# Side-chain changes in a nanobody designed against a Ferroplasmaceae dehydrogenase

The site on this Ferroplasmaceae dehydrogenase posed a mixed chemical problem. Its helices and a terminal loop placed methionines and other nonpolar residues among amides and charged groups, so a binder had to cover greasy surface without stranding polar atoms away from water.

Target sequence, possibly one domain of the enzyme: MSEILEIAKMDPEKRKDEMLKLLGEILKQDDNTKVSTMKNLIMEMSKADDKTYIGLCTTNMTIASSLPDNQLSAFVSLRMRANSELPDDIKSRDMKMIQETLNELPADVKQRMMKFMGN

Starting nanobody (VHH): QVQLQESGGGLVQPGGSLRLSCIASGRISSTFDMGWFRQVPGKERTFVSGINGKDGSTYYVNSVKGRFTISRDRAKNTVYLQMNSLKPEDTAVYYCAAFDLKKLKNYWGQGTQVTVSS

The two are predicted to dock like this:
């Protein structure tokens, strides 16, 4: 059973703590390895139903929104780069899950994420 | 391509008012979220106010609630920021932003200077 899907089953506070650890380990990797690791995480998340997927995205975006701008910008770049390299069906669903998550986020988290989305 | 052009900035005394406008053109959709950010030199660009493209709800950073009002004229593809009870702390370059939620892409205007000084 994948680590990301086990994290998804945890209560919100424990989920946040474990996701922070996971993301911290990814960010220590060199640039090429970061992208590959993030792609593998999204591939594992794609095995979950929409509710679980959106829950993971919500946790991740909430954590990221508290980062300084340069770190948040780097995280968004990594996340979207990984998405762009996914197989088409997985990429399309990932885009939909991100969109649905952004629509449901509190405005203060949403505006932080939107600041760095896109170009 | 989406282009945003701000106007309405200027110099105003504390307690005064300004109305900013942002005209959107190009491949714009009424479903884009629209909003305003501001930047003081040497600082990060920060959020001021926004309008949700889907349901039209508005949201504000706490420091401007009750003083600033965002509105949109969908027919003119224009977003406004009415700024009342201005304080020296509101001095900044104000940027219009549009966010295409479908493509996860944002667009920025060139900015308009607002200076609040006695």
């Amino acid at each position: 059973m994948s680590e990301i899907l086990e994290i998804a089953k945890m209560d919100p506070e424990k989920r946040k703590d474990e996701m922070l650890k996971l993301l911290g380990e990814i960010l220590k990797q060199d640039d090429n390895t970061k992208v590959s690791t993030m792609k593998n995480l999204i591939m594992e998340m794609s095995k979950a139903d929409d509710k679980t997927y959106i829950g993971l995205c919500t946790t991740n975006m909430t954590i990221a929104s508290s980062l300084p701008d340069n770190q948040l910008s780097a995280f968004v770049s990594l996340r979207m780069r990984a998405n762009s390299e996914l197989p088409d069906d997985i990429k399309s669903r990932d885009m939909k899950m991100i969109q649905e998550t952004l629509n449901e986020l509190p405005a203060d988290v949403k505006q932080r994420m939107m600041k760095f989305m896109g170009n | 391509q989406v282009q945003l052009q701000e106007s309405g900035g200027g110099l105003v005394q504390p307690g005064g008012s300004l109305r900013l406008s942002c005209i959107a053109s190009g491949r714009i959709s009424s479903t884009f979220d629209m909003g305003w950010f501001r930047q003081v030199p040497g600082k990060e660009r920060t959020f001021v106010s926004g309008i949700n493209g889907k349901d039209g709800s508005t949201y504000y950073v706490n420091s401007v609630k009750g003083r600033f009002t965002i509105s949109r004229d969908r027919a003119k593809n224009t977003v406004y920021l009415q700024m009342n009870s201005l304080k020296p702390e509101d001095t900044a370059v104000y940027y219009c932003a549009a966010f295409d939620l479908k493509k996860l892409k944002n667009y920025w205007g060139q900015g308009t200077q607002v200076t609040v000084s006695s």

Every structure here was predicted, and every binding outcome was computed from those structures rather than measured. Residues are numbered sequentially along each chain, not by an antibody scheme.

## Mutant 1: L104→E

Introducing L104→E was predicted to lower binding sharply relative to the starting design. L104, in the binder's CDR3 loop, had rested against target M95, I98 and Q99 and shared a backbone hydrogen bond with target G118. The mutant had no reliable pose, plausibly because burying a carboxylate in this largely nonpolar patch is costly.

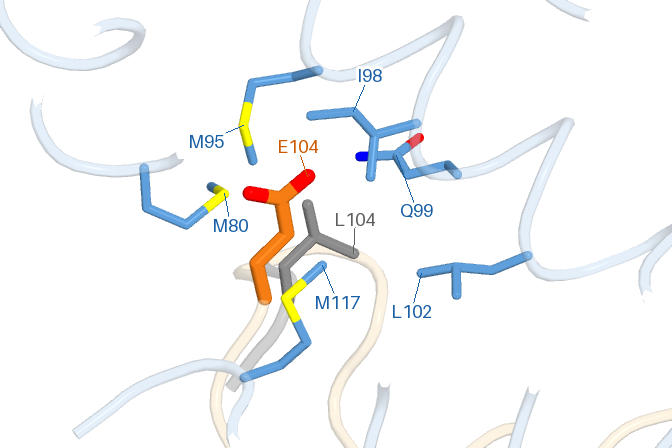
L104→E overlaid on the earlier pose, with the old side chain gray, the new one orange and target residues, including M95, I98 and Q99, blue. Only one of the repeated predictions is pictured each time, with dashes for its possible hydrogen bonds; a bond that most other predictions lack is treated as absent in the text.

## Mutant 2: Y59→H

The short version for Y59→H was worse predicted binding. Both rings touched target A107 from CDR2, so the contacts did not explain the loss. The smaller, more polar histidine may have covered the alanine less effectively.

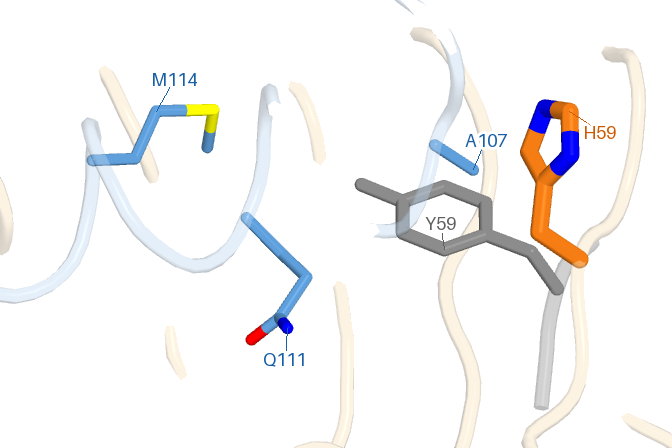
Y59→H beside target A107, Q111 and M114.

## Mutant 3: F99→L

Relative to the best design so far, F99→L was predicted to bind far worse. Binder F99, in CDR3, had lain against target L102, M114 and M117, whereas the mutant could not be placed with confidence. Leucine is also hydrophobic, which suggested that this cluster needed the ring's size or flat face.

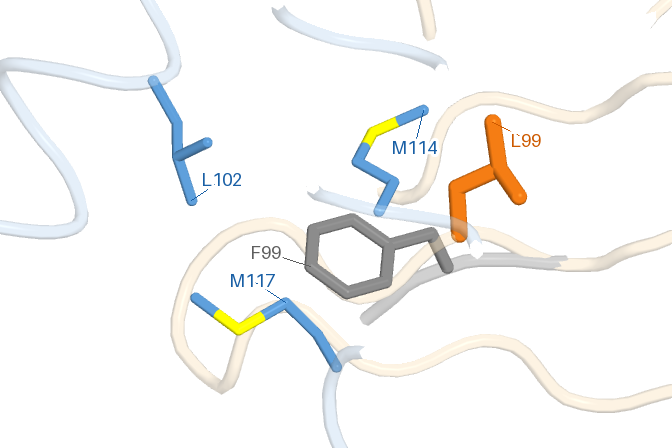
F99→L overlaid on the earlier pose, with target L102, M114 and M117.

## Mutant 4: L104→T

For the L104→T mutant, binding was expected to be much weaker than that of the best design so far. No dependable complex emerged. Threonine is uncharged but short and partly polar, and probably could not replace leucine against target M95 and I98.

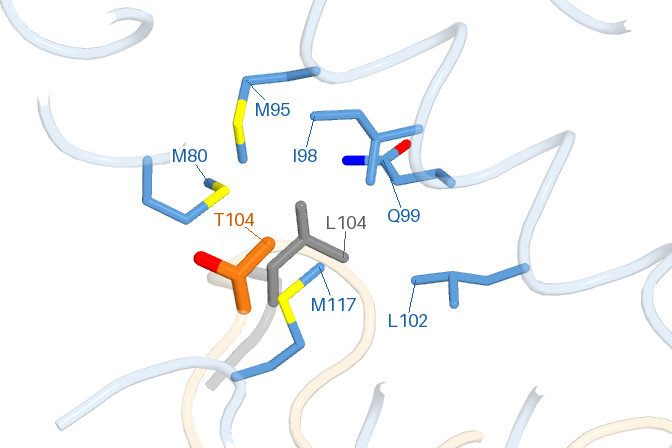
L104→T on the earlier pose, near target M80, M95, I98 and Q99.

## Mutant 5: N106→V

Introducing N106→V greatly lowered predicted binding. Binder N106, in CDR3, had hydrogen-bonded to the backbone of target M114, K115 and M117, with a further main-chain bond to M117. Valine has no amide and branches close to the backbone, and either feature might explain why the mutant's pose was uncertain.

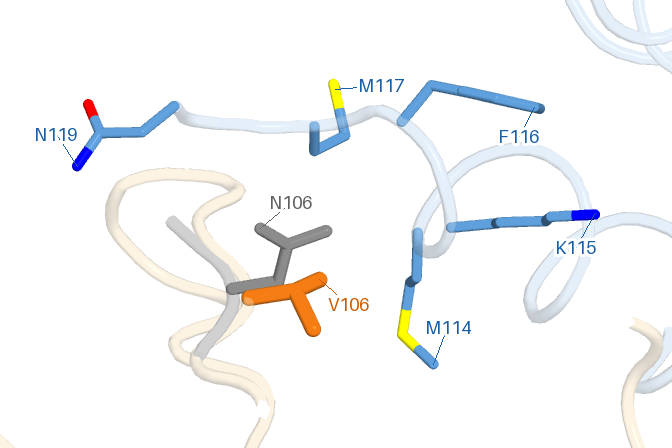
N106→V on the earlier pose, near target M114, K115 and M117.

## Mutant 6: N106→M

In short, the prediction for N106→M was far worse binding. The model offered no trustworthy arrangement. Methionine is flexible and unbranched, so branching alone was unlikely to explain the losses at this position. A small polar group seemed better suited to the exposed backbone where the target's helix ended.

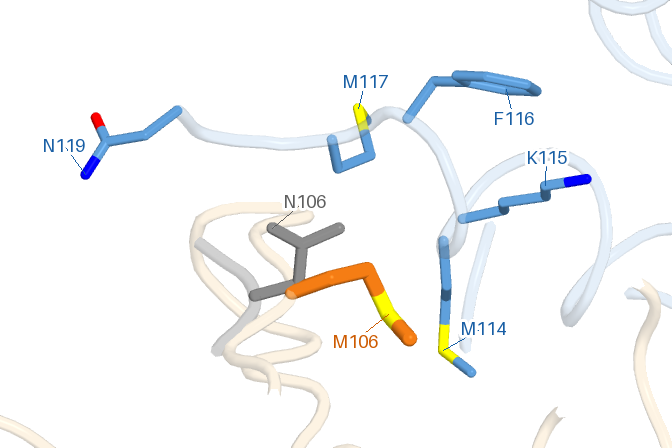
N106→M superimposed on the earlier pose, with target M114, K115 and M117.

## Mutant 7: D33→E

Relative to the best design so far, D33→E was predicted to bind about the same. Binder D33, in CDR1, had formed a salt bridge with target K110. The longer glutamate preserved it and also reached target M114, without evident benefit, and D33 was retained.

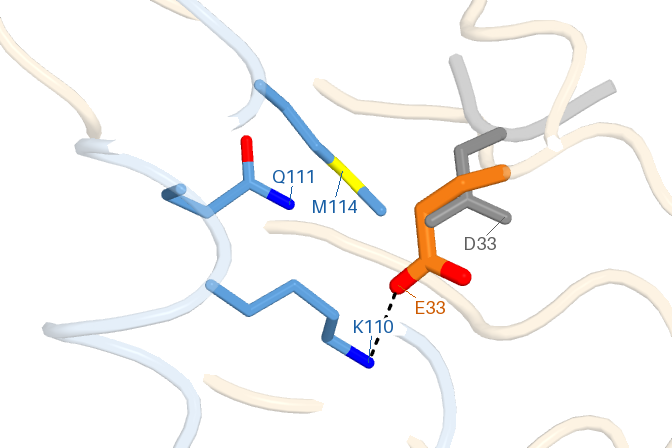
D33→E beside target K110, Q111 and M114.

## Mutant 8: N106→D

For the N106→D mutant, expected binding was far weaker. Its placement on the target was unresolved. Aspartate has nearly the shape of asparagine, but its charged side chain cannot donate hydrogen bonds and may have been repelled by the backbone carbonyls around target M114 and K115.

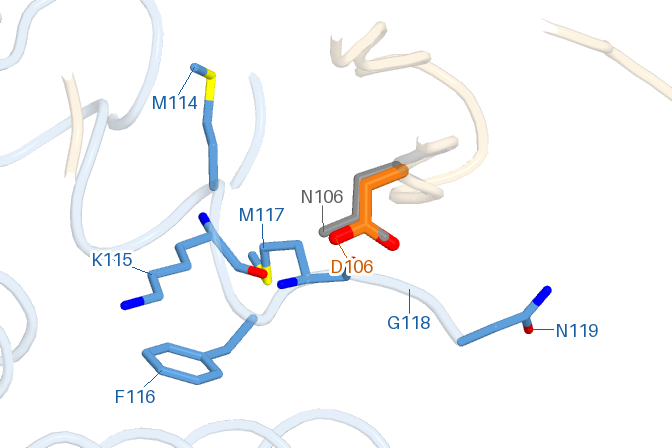
N106→D on the earlier pose, with target residues M114 through N119.

## Mutant 9: D33→W

Introducing D33→W was predicted to reduce binding severely. Tryptophan could not reproduce the salt bridge to target K110, and no convincing pose was found. Since glutamate had been tolerated, the likely causes were the missing charge, the bulky ring, or both.

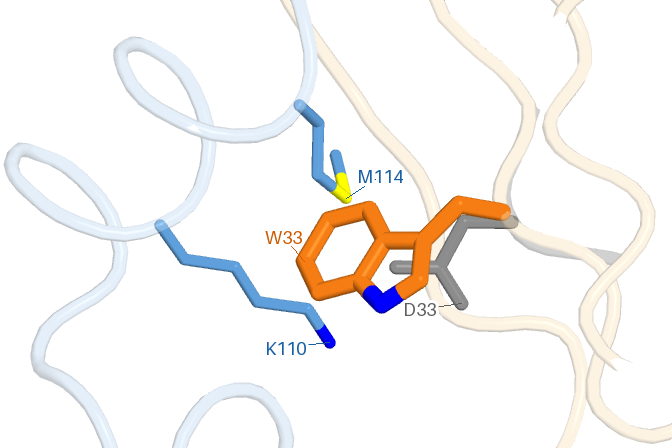
D33→W overlaid on the earlier pose, with target K110 and M114.

## Mutant 10: K103→L

The short version for K103→L was weaker modelled binding. Binder K103, in CDR3, had only grazed target M95, yet the mutant lacked a reliable pose. So marginal a contact did not account for the result, and an effect on the loop's shape remained a possibility.

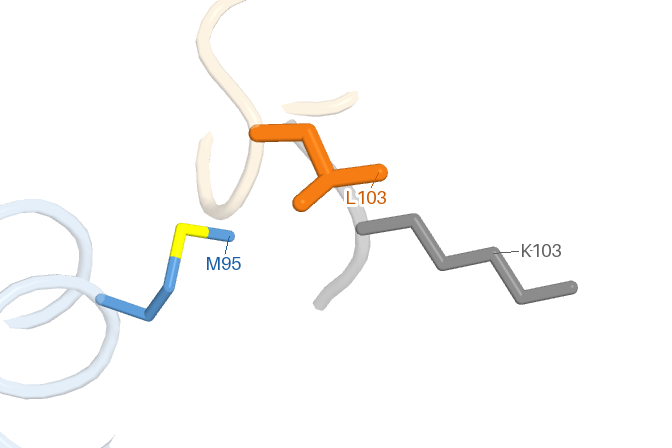
K103→L on the earlier pose, next to target M95.

## Mutant 11: L104→V

Compared with the best design so far, L104→V was computed to bind much worse. The pose was too uncertain to assign contacts. Valine is nonpolar but one carbon shorter than leucine, which suggested that reach and shape mattered against target M95, I98 and Q99.

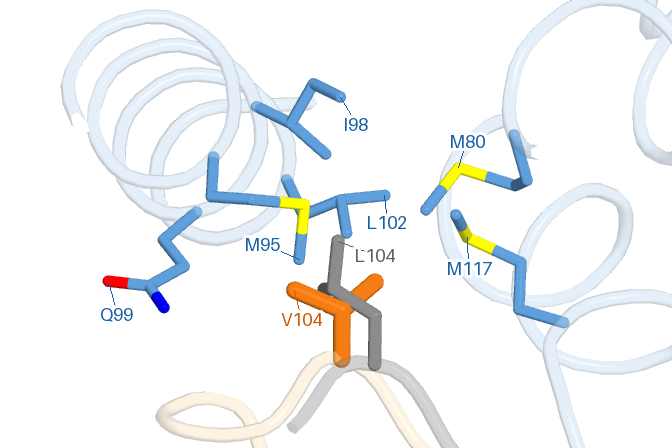
L104→V among target M80, M95, I98, Q99, L102 and M117.

## Mutant 12: K105→Y

For the K105→Y mutant, binding was expected to fall far below that of the best design so far. Binder K105, in CDR3, had leaned on target G118, and the mutant found no well-defined position. A rigid ring may have fitted poorly beside the target's terminal loop, although the contacts gave no firm explanation.

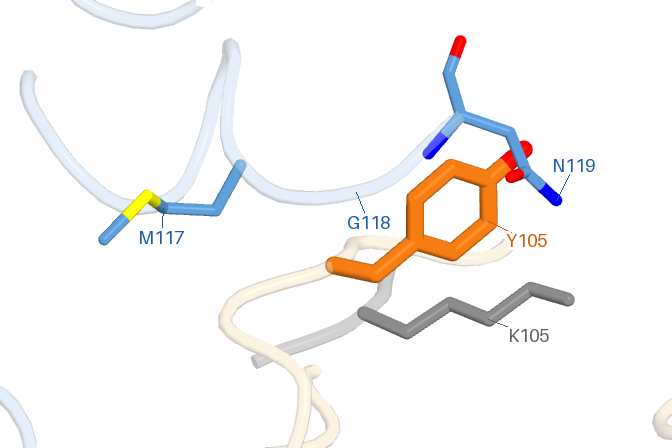
K105→Y on the earlier pose, with target M117, G118 and N119.

## Mutant 13: L101→I

Introducing L101→I was predicted to raise binding. In CDR3, binder L101 had touched target L102 and N103, whereas isoleucine touched target Q99 and L102. Moving the side chain's branch point may have seated the loop better along this helix. The change was carried forward, and this mutant replaced the starting nanobody as the best design so far.

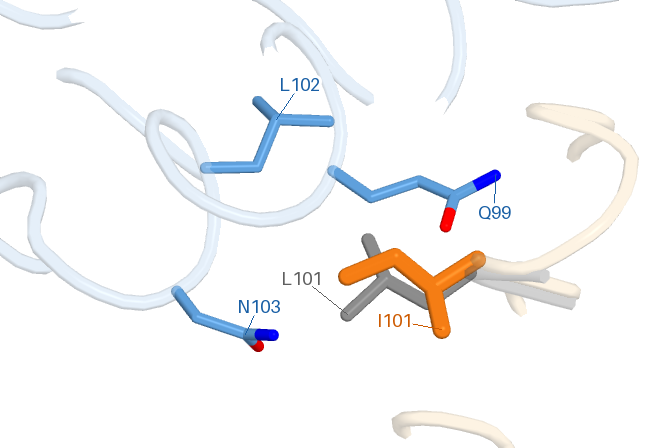
L101→I beside target Q99, L102 and N103.

## Mutant 14: L104→V

In brief, L104→V, now made alongside I101, gave worse predicted binding. In this background binder L104 had contacted target M80, M95, I98 and M117. Valine kept those neighbors and added target L102, but the backbone hydrogen bond to target G118 disappeared. As in the earlier valine mutant, the shorter side chain probably filled the patch less well, despite touching much of it.

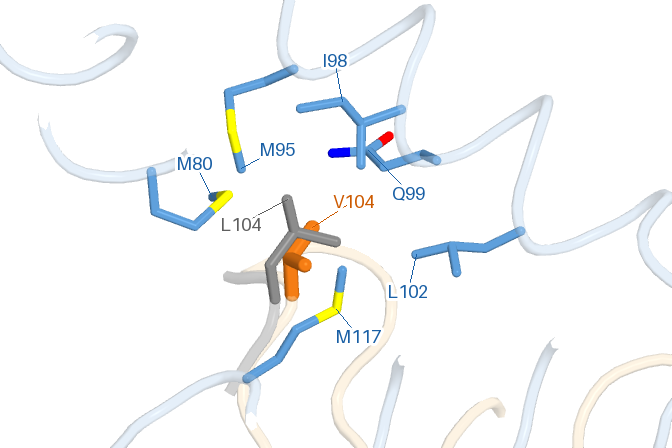
L104→V with target M80, M95, I98, Q99, L102 and M117.

## Mutant 15: F99→Y

Relative to the best design so far, F99→Y was modelled as binding far worse. Tyrosine stayed against target M114 and M117 but lost target L102. Binder K105 also left target G118, and binder N106 lost its backbone bond to target M117. The added hydroxyl may have been hard to accommodate in the nonpolar cluster, displacing other parts of CDR3.

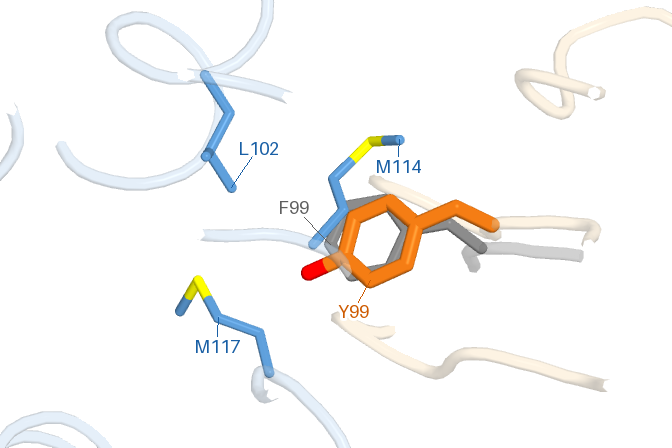
F99→Y beside target L102, M114 and M117.

## Mutant 16: N106→V

For N106→V in the I101 background, expected binding was much weaker than that of the best design so far. The mutant again had no credible pose. Here binder N106 had shown only its main-chain bond to target M117, so lost side-chain bonds were an incomplete explanation. Asparagine may also have supported a loop conformation that its replacements disfavored.

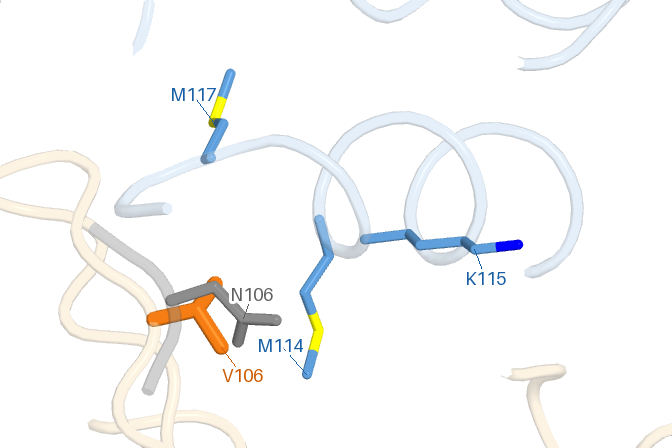
N106→V beside target M114, K115 and M117.

## Mutant 17: I101→Y

Introducing I101→Y raised predicted binding. Where isoleucine had only rested against target Q99 and L102, tyrosine made a backbone hydrogen bond with Q99, covered L102 and N103, and hydrogen-bonded to target K110. A ring with a polar tip appeared to suit this boundary between nonpolar and charged surface, even though binder L104 lost contact with target M117. This mutant became the best design so far.

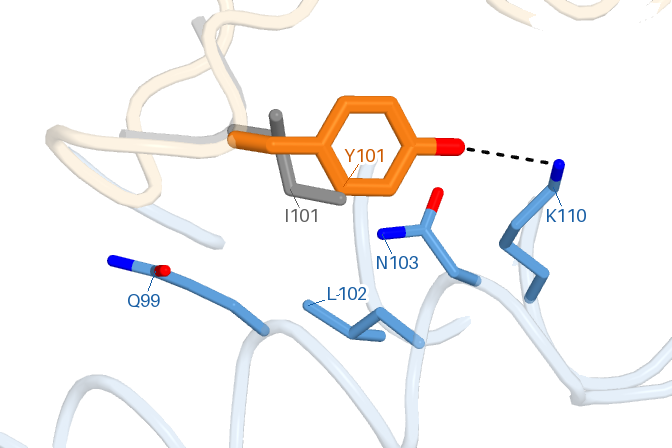
I101→Y with target Q99, L102, N103 and K110.

## Mutant 18: K102→R

The short version for K102→R was essentially no change in predicted binding. Both CDR3 residues made a backbone hydrogen bond with target Q99, and both carried a positive charge. Binder L104 regained its backbone bond to target G118, which suggested that this bond was not decisive by itself. K102 was retained.

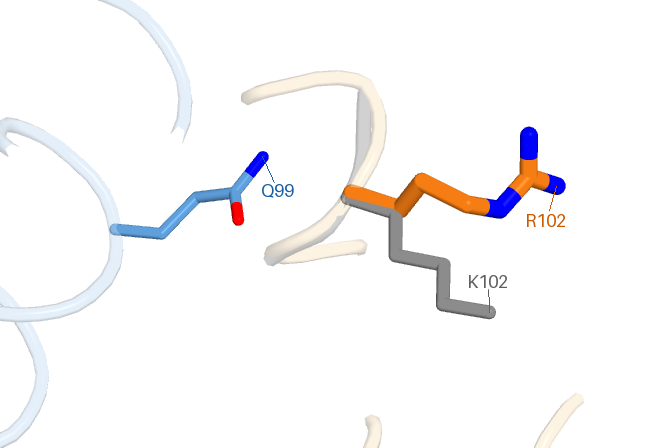
K102→R next to target Q99.

## Mutant 19: D33→Y

Relative to the best design so far, D33→Y was predicted to bind far worse. Binder D33 had paired with target K110 and touched target M114, while the mutant could not be positioned reliably. As with tryptophan, exchanging the acid for a large neutral ring probably sacrificed the charge pair and may have crowded the site.

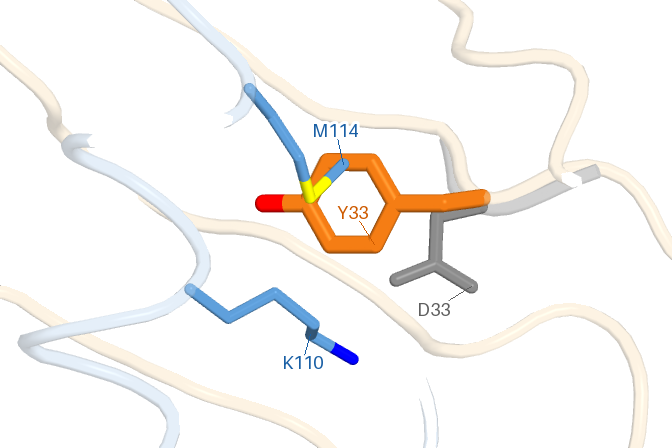
D33→Y overlaid on the earlier pose, with target K110 and M114.

## The final design

The best design overall was mutant 17, which differed from the start only by L101→Y, reached by way of isoleucine. Its predicted binding was far better than the starting nanobody's, and its interface was modelled with confidence.

Final sequence: QVQLQESGGGLVQPGGSLRLSCIASGRISSTFDMGWFRQVPGKERTFVSGINGKDGSTYYVNSVKGRFTISRDRAKNTVYLQMNSLKPEDTAVYYCAAFDYKKLKNYWGQGTQVTVSS

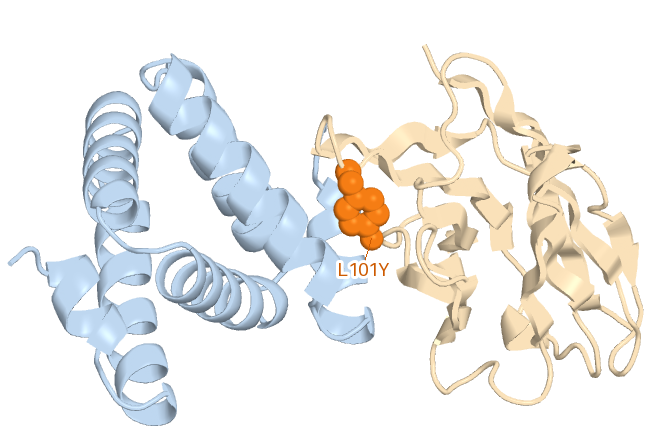
The whole final complex, with the target pale blue, the binder pale orange and the L101→Y side chain shown as orange spheres.

## What this target wants from a binder

The predictions favored a CDR3 with closely fitted hydrophobic side chains: binder F99 against target L102, M114 and M117, and binder L104 against target M80, M95, I98 and Q99. Smaller or more polar replacements fared worse at both positions. Binder position 101 offered room for improvement, and the best residue tried was tyrosine, which combined packing with a hydrogen bond to target K110.

Among polar contacts, the predictions favored an acid at binder position 33, either aspartate or glutamate, opposite target K110, and the neutral amide of binder N106 beside the backbone around target M117. Lysine and arginine served about equally at binder position 102, while tyrosine was preferred to histidine at 59. Binder framework residues also took part, with F37, R45 and W108 meeting target K115, F47 meeting target Q111, and E44 lying near the like charge of target D69, but their preferences were untested.

The computed results argued against large aromatic residues at binder position 33, nonpolar or acidic residues at 106, and the changes K103→L and K105→Y. They also gave reason for care with seemingly conservative changes, since F99→Y, L104→V and N106→D all weakened predicted binding.